# Nanobody design against a bacterial helix-turn-helix regulator

Target, a bacterial helix-turn-helix transcriptional regulator or one domain of it: MEYYQKQPHQGKYKNPTDCPVINTLSLISGKWKMVIFWAIVNDINRFGAIMKAVPDISKRMLTKELRELEMDELVSRQVYAEVPPRVEYSLTDRGKSLMPILEEMKRWGEMNFDQSSTQAYK

Starting nanobody (VHH): QVQLQESGGGLVQPGGSLRLSCAASGSTISNYYMGWYRQAPGKQRELVAAIGDYGSTEYADSVKGRFTISRDNAKNTVYLQMNSLKPEDTAVYYCTALYLITGDTYWGQGTQVTVSS

Modelled complex:
């Protein structure tokens, strides 16, 4: 199958063929991004709550990862001007469009790794 | 961490105007959601106006059309222009800064606004 992309390459990863799969992986790769993304999917969507739910992540690292997810338009912030004001993260339409892919990756992982811990993300 | 100092409060007659200022220090306000809240004696603190980092605004229904919030990131300052003041606007007015990434919230010490004849 022949596939061509004609755009300036400015990704964080080298992509010698501009493969769509490699481009998709570049959005979701890294130690923390998918864990944070999945937390937000499960309504763990405030900075402090995500910190508690993701073991060993630092405040600096969570700040960086949320910034990158927002810059890649996978999540957005909503400010609630209540007393005190608060910030919640949610998926964008682009972030939601990844859900079928992530659910298949989750299903594959559950079937293929020796850690049959069915409680890991439930 | 940001520190906030309000100014511009005082005594004014009904129908008058005041302009509140909130000077920030310790950090730039460019990554902050800024706001004004108020608290009258014996009442709960309430939102008056808020302004996002890109300039979107929100107002309490009781002040719409009379109050205008603005920000000047170069001066690290937020303003509240209060026109057509009413006795029910009497309160201590607090500036707030919400760091958008973390949700950390900072409050000023407050400035008194009194509207009476």

## The site

The nanobody initially covers target strand residues Arg77, Val79, Val87 and Tyr89, the loop from Ala81 to Pro85, and helix residues Phe47, Lys59 and Thr63. CDR3 supplies most contacts, with help from CDR1 and the framework. Numbering is sequential along each chain, not by an antibody scheme.

All structures and binding effects here are predictions; none is measured. Every change is to the nanobody, and each variant is compared with the parent sequence, meaning the best design up to that point.

## CDR3 and the target's helices and strands

Nanobody Thr102 packs against target Phe47. With p.Thr102Trp, computed binding goes down. No reliable pose emerges, perhaps because the large indole does not fit where threonine sits.

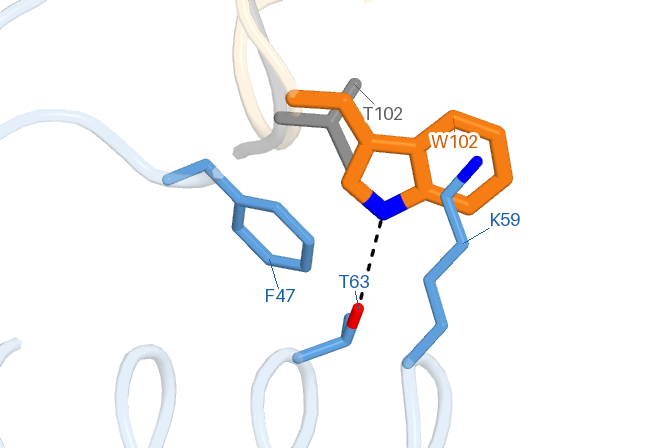
p.Thr102Trp near target Phe47, Lys59 and Thr63, with the old side chain gray, the new one orange and target residues blue. Dashes in these pictures mark polar contacts in a single prediction; the text counts only contacts that most of the models share.

The change p.Thr102Asn puts an amide at the same Phe47 contact. This variant ranks lower, and its placement is uncertain. Asparagine is close to threonine in size but lacks the methyl group, which may suit the aromatic ring.

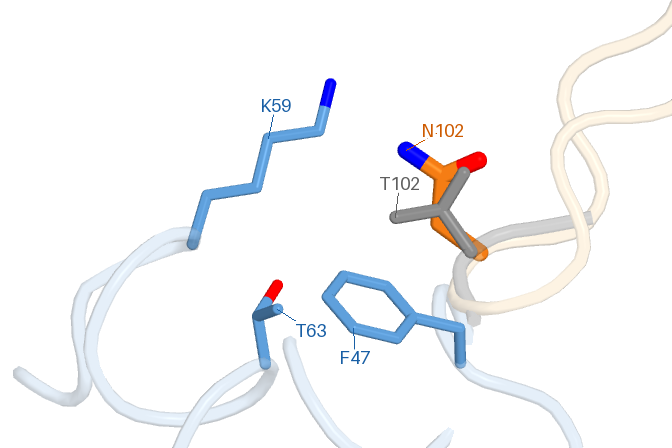
p.Thr102Asn near target Phe47, Lys59 and Thr63.

Next, p.Tyr99Trp enlarges a residue that only grazes target Arg67. It is computed to be unfavorable and leaves the pose unresolved. So faint an original contact does not explain the loss.

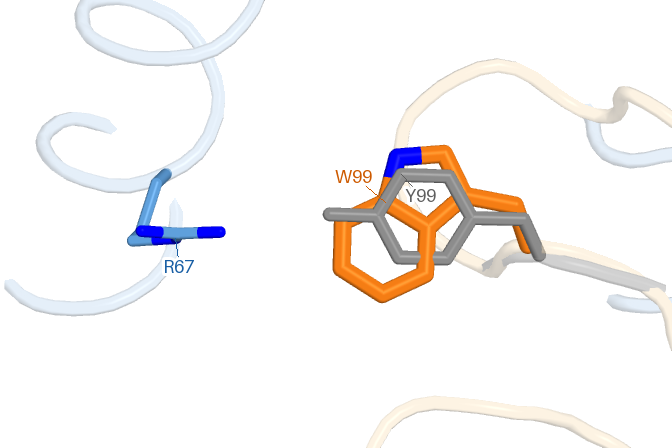
p.Tyr99Trp beside target Arg67.

One variant combines p.Leu100Phe, p.Asp104Asn and p.Thr105Asn. In the parent, Leu100 rests on target Arg77, Asp104 forms a salt bridge with target Lys59, and Thr105 lies against target Pro85. Computed binding goes down sharply, with no dependable pose. Neutralizing the salt bridge is one plausible cause, but the three effects cannot be separated.

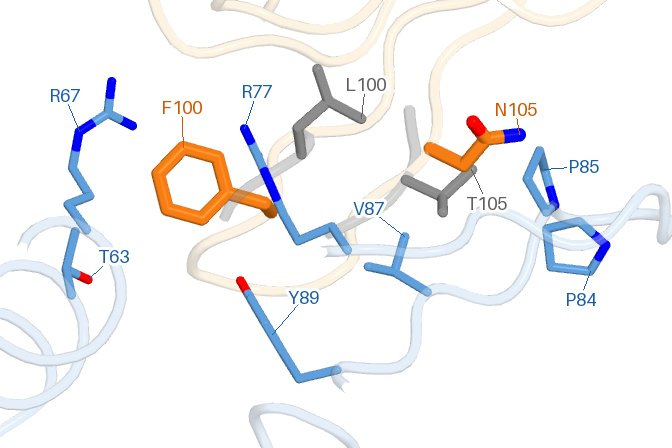
p.Leu100Phe and p.Thr105Asn among target residues including Arg77, Pro84 and Pro85.

## CDR1 and CDR3 around target Val79

In CDR1, p.Tyr33Asn replaces a ring that packs against target Val79. The variant ranks far lower and has no trustworthy placement. A short polar amide is probably a poor partner for this hydrophobic strand residue.

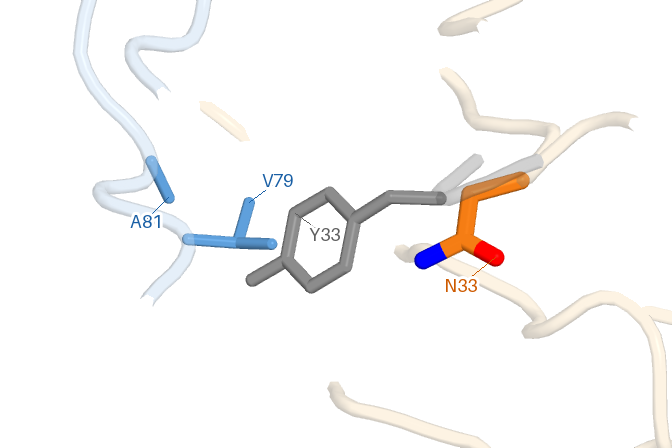
p.Tyr33Asn near target Val79 and Ala81.

Back at the contact with target Phe47, p.Thr102Ile keeps threonine's β-branching and swaps its hydroxyl for an ethyl group. The change is computed to be strongly unfavorable, and the pose becomes uncertain. With tryptophan and asparagine also ranking lower, this position seems to need threonine's particular combination of size, shape and polarity.

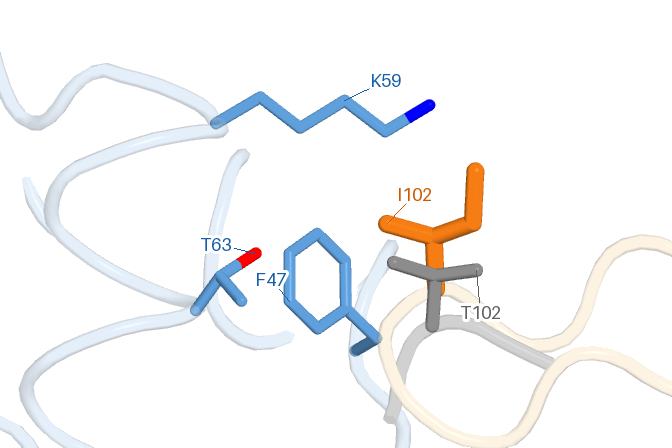
p.Thr102Ile, laid onto the parent's pose, near target Phe47, Lys59 and Thr63.

Nanobody Leu98 nestles among target Val79, Pro85 and Val87. Under p.Leu98Phe, the modelled interface deteriorates severely and no convincing pose remains. Both side chains are hydrophobic, so shape is the likely problem: a rigid ring may not fit this hollow.

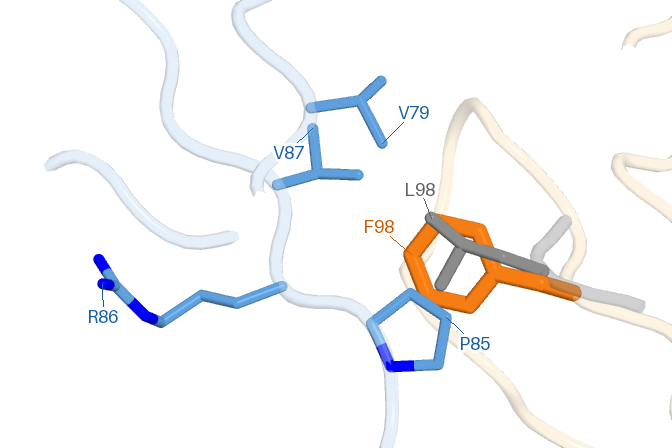
p.Leu98Phe among target Val79, Pro85, Arg86 and Val87.

Another variant joins p.Leu98Phe with p.Tyr99Trp and p.Ile101Val. Besides the hollow and the light Arg67 contact, this involves Ile101, which packs against target Phe47 and Thr63 and hydrogen-bonds through its backbone to target Tyr89. It ranks far lower, without a settled pose. The first two changes are each unfavorable alone, so little can be inferred about valine.

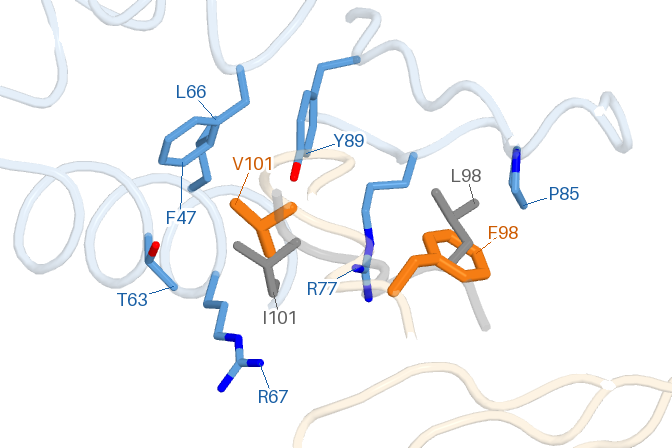
p.Ile101Val and p.Leu98Phe with target residues including Phe47, Thr63, Pro85 and Tyr89.

## Along the CDR3 loop

The change p.Tyr99Ser shrinks the residue that brushes target Arg67. Computed binding goes down, and the nanobody is not reliably placed. Both a larger and a smaller side chain rank lower in this parent, possibly through effects on the loop's shape; the contacts give no explanation.

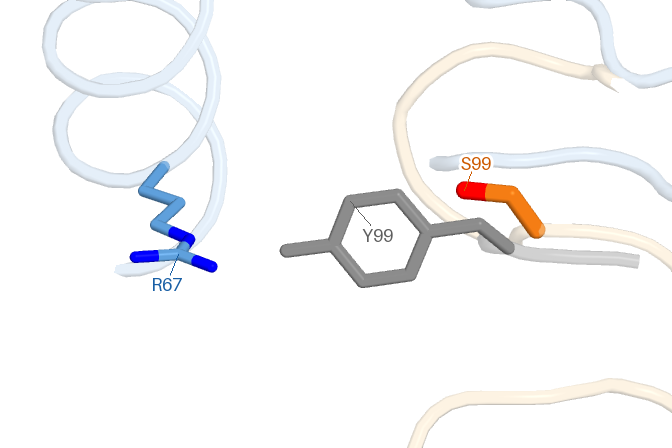
p.Tyr99Ser beside target Arg67.

Together, p.Leu100Ile, p.Ile101Leu and p.Asp104Leu alter the residues facing target Arg77, Phe47 and Thr63, and Lys59, respectively. The combination is computed to be highly unfavorable and yields no clear pose. Leucine cannot pair with Lys59 as aspartate does, although the two isomer swaps could also disturb packing.

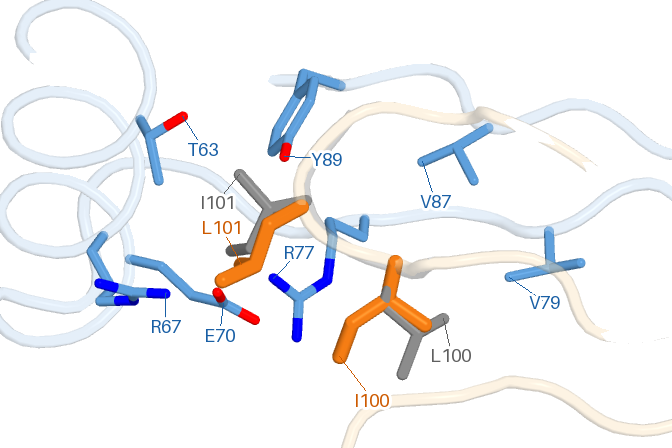
p.Ile101Leu and p.Leu100Ile, laid onto the parent's pose, near target Thr63, Arg67, Arg77 and Tyr89.

Nanobody Gly103 makes only marginal contact with target Val87, and p.Gly103Thr gives it a side chain. This variant ranks much lower, with its position on the target in doubt. A β-branched residue may crowd the site or restrict the backbone here.

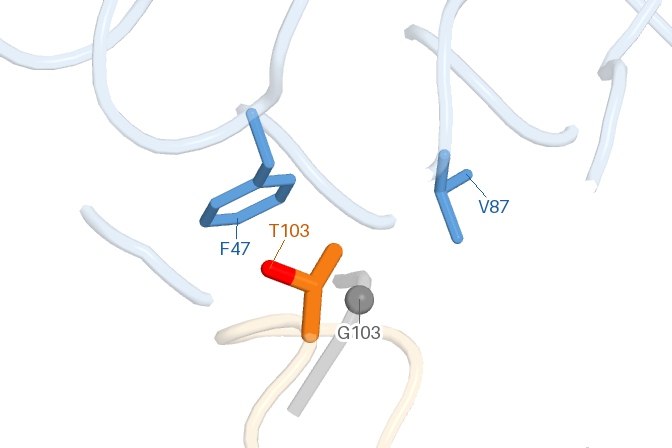
p.Gly103Thr near target Phe47 and Val87.

With p.Leu100Val, the side chain lying on target Arg77 loses one carbon. Computed binding goes up, and this variant becomes the parent sequence. Val100 still packs against Arg77 and adds a backbone hydrogen bond to it. Elsewhere, nanobody Asp53 gains a salt bridge with Arg77, and Leu98 reaches target Arg86. The shorter side chain probably lets the loop settle closer to the strand.

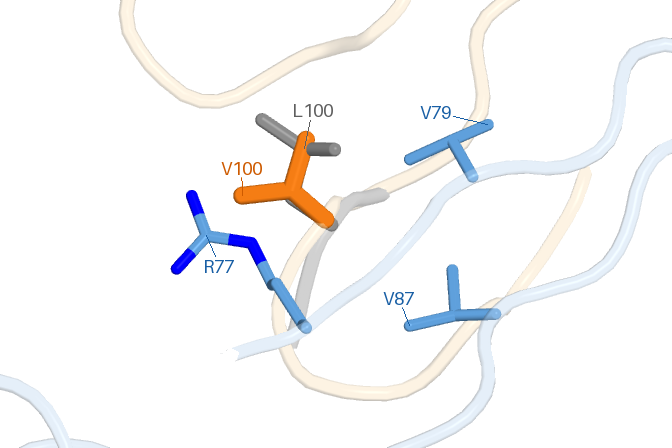
p.Leu100Val near target Arg77, Val79 and Val87.

The next variant carries p.Asp53Ser, p.Leu98Phe and p.Tyr99Asp. In the parent, Asp53 of CDR2 pairs with target Arg77, Leu98 fills its hollow, and Tyr99 now skims target Thr63. The modelled interface deteriorates greatly, leaving no credible pose. Phe98 was very unfavorable alone in the starting design and could account for this, so the other two changes cannot be judged.

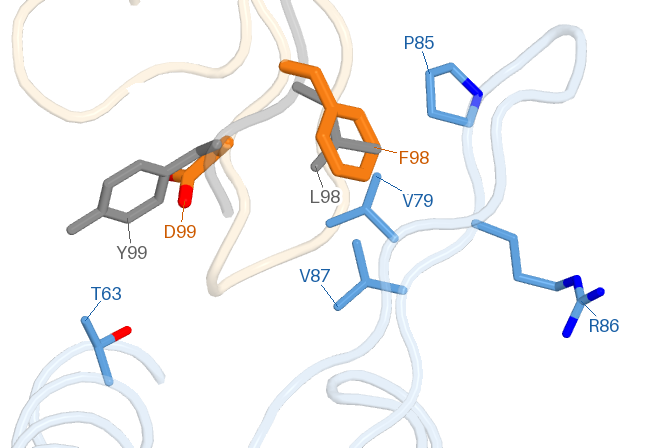
p.Leu98Phe and p.Tyr99Asp near target Thr63, Val79, Pro85, Arg86 and Val87.

The set p.Ile101Phe, p.Gly103Phe and p.Asp104Val makes the loop more hydrophobic. Parent Ile101 contacts target Thr63, Arg67 and Tyr89, Gly103 grazes target Val87, and Asp104 pairs with target Lys59. Computed binding goes down steeply, and the pose is indeterminate. Crowding by the rings and loss of the charge pair are both possible causes.

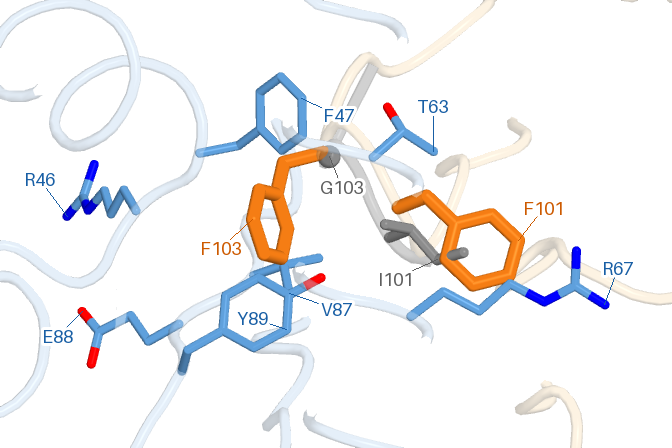
p.Ile101Phe and p.Gly103Phe, laid onto the parent's pose, near target Arg46, Phe47, Thr63 and Val87.

## The target's Val79 to Val87 stretch

Nanobody Tyr33 now lies against target Val79 and Ala81, and p.Tyr33Phe removes its hydroxyl. The variant ranks higher and is carried forward. Phe33 keeps both contacts, while nanobody Leu98 loses its packing on target Val87. No added contact explains the gain; a fully nonpolar ring may simply be easier to bury here.

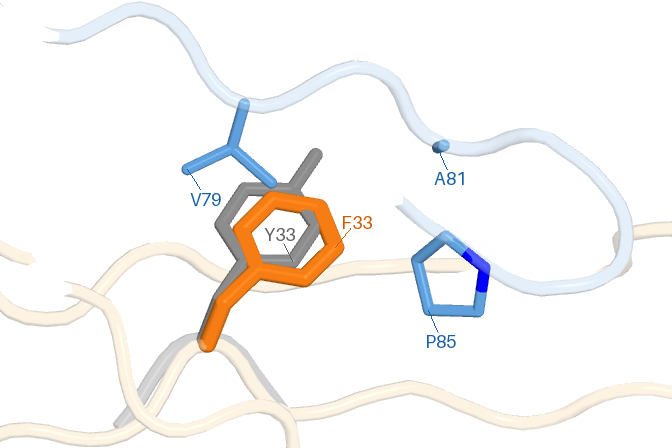
p.Tyr33Phe near target Val79, Ala81 and Pro85.

At the same Val79 and Ala81 patch, p.Phe33Leu trades the ring for an aliphatic side chain. This is computed to be very unfavorable. Leu33 still touches both residues and Leu98 regains target Val87, but nanobody Trp107 loses contact with target Pro84. Taken with the asparagine result, this suggests that the patch prefers a broad aromatic face.

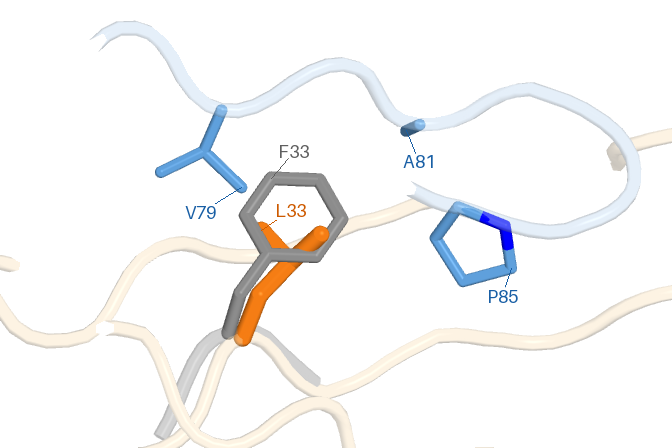
p.Phe33Leu near target Val79, Ala81 and Pro85.

Within CDR3, p.Tyr99Asp, p.Gly103Asp and p.Thr105Val come together. In the current parent, Tyr99 hydrogen-bonds to target Arg67, Gly103 lightly meets target Val87, and Thr105 rests on target Pro85. The modelled interface improves, and the variant becomes the new parent sequence.

Asp99 gives up the Arg67 bond and only brushes Val87. Asp103 forms a salt bridge with target Arg46, packs against Val87 and hydrogen-bonds to its backbone. Val105 covers both target Pro84 and Pro85. Nanobody Tyr37 and Thr96 also reach Pro85, and Leu98 recovers Val87. The charge pair, which threonine at 103 could not offer, and the nonpolar cover for the prolines both plausibly help, but no change is isolated.

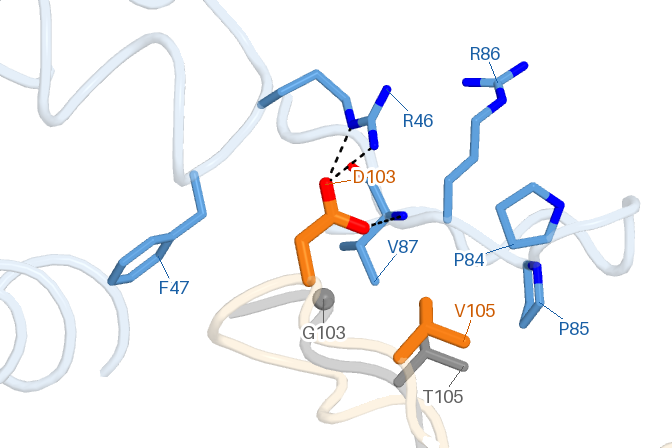
p.Gly103Asp and p.Thr105Val near target Arg46, Pro84, Pro85 and Val87.

## CDR2

Nanobody Asp53 has only a faint contact with target Arg77 in this parent. With p.Asp53Ser, computed binding stays about level, and the parent is kept. Ser53 makes no lasting contact, nanobody Val100 shifts its packing from Arg77 to target Val79, and Thr96 leaves target Pro85. The aspartate seems to contribute little by now.

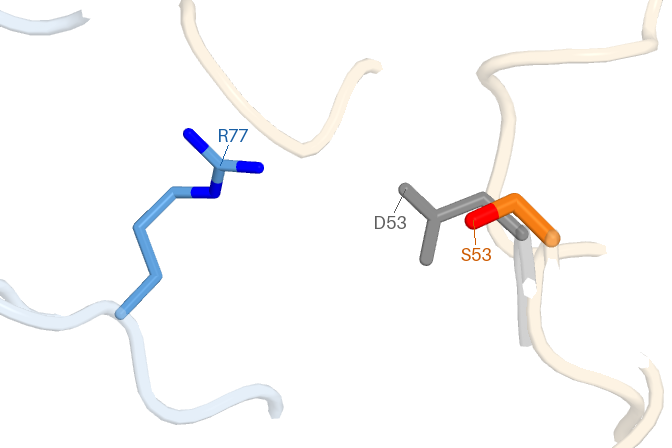
p.Asp53Ser beside target Arg77.

The change p.Gly52Ser adds a side chain at a position with no persistent target contact. The variant ranks about the same and is not adopted. Serine does not engage the target either, which probably explains the neutral result.

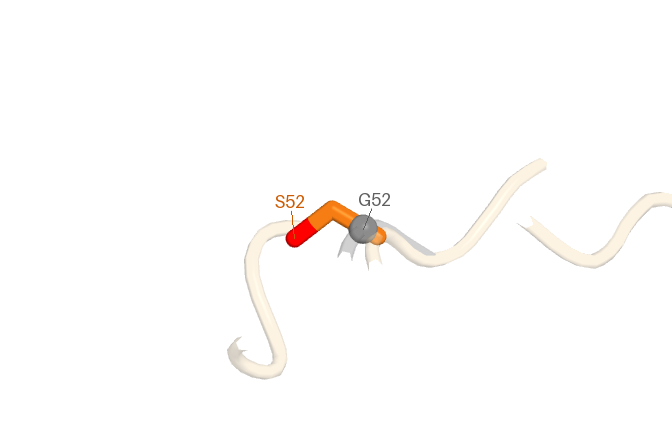
Close-up of p.Gly52Ser, with no target residue near enough to be drawn.

## What the predictions favor

The best design carries p.Tyr33Phe, p.Tyr99Asp, p.Leu100Val, p.Gly103Asp and p.Thr105Val. It ranks far higher than the starting nanobody, and its interface is predicted with confidence.

Its sequence is: QVQLQESGGGLVQPGGSLRLSCAASGSTISNYFMGWYRQAPGKQRELVAAIGDYGSTEYADSVKGRFTISRDNAKNTVYLQMNSLKPEDTAVYYCTALDVITDDVYWGQGTQVTVSS

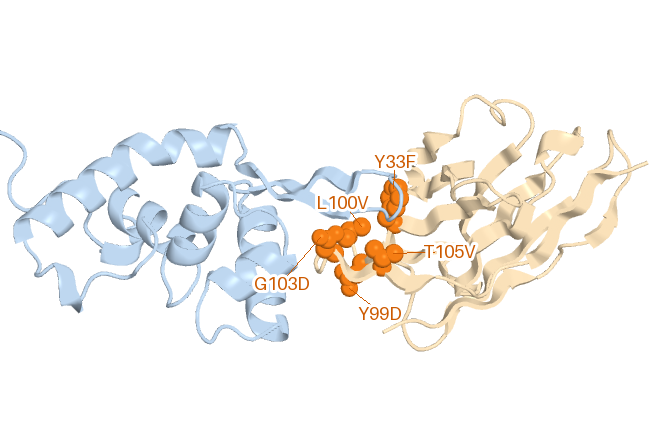
The whole final complex, with the target pale blue, the nanobody pale orange and side chains that differ from the start as orange spheres.

The predictions favor well-fitted nonpolar side chains on the target's strands and proline-rich loop. Nanobody position 33 does best with phenylalanine over target Val79, Ala81 and Pro85. Position 98 suits leucine against target Pro85, Arg86 and Val87, and position 100 a compact valine on target Arg77. Val105, Thr96 and Trp107 cover the target's prolines, while framework Tyr37, Arg45 and Leu47 hold target Ala81 to Val83, with a Tyr37 hydrogen bond to the Glu82 backbone. Of these last six, only 105 is varied, and never alone.

Toward the helices, the predictions favor keeping nanobody Thr102 against target Phe47 and Lys59. Ile101 packs on target Thr63 and Arg67 and bonds through its backbone to Tyr89, while aspartates at 103 and 104 pair with target Arg46 and Lys59. Every variant that replaces Ile101 or Asp104 ranks far lower, but support for these two and for Asp103 comes only from combined changes. Positions 52 and 53 tolerate serine without a predicted gain.

The single changes to avoid are asparagine or leucine at 33, phenylalanine at 98, tryptophan or serine at 99, tryptophan, asparagine or isoleucine at 102, and threonine at 103. In these models, matching shape and charge appears to serve this target better than adding hydrophobic bulk.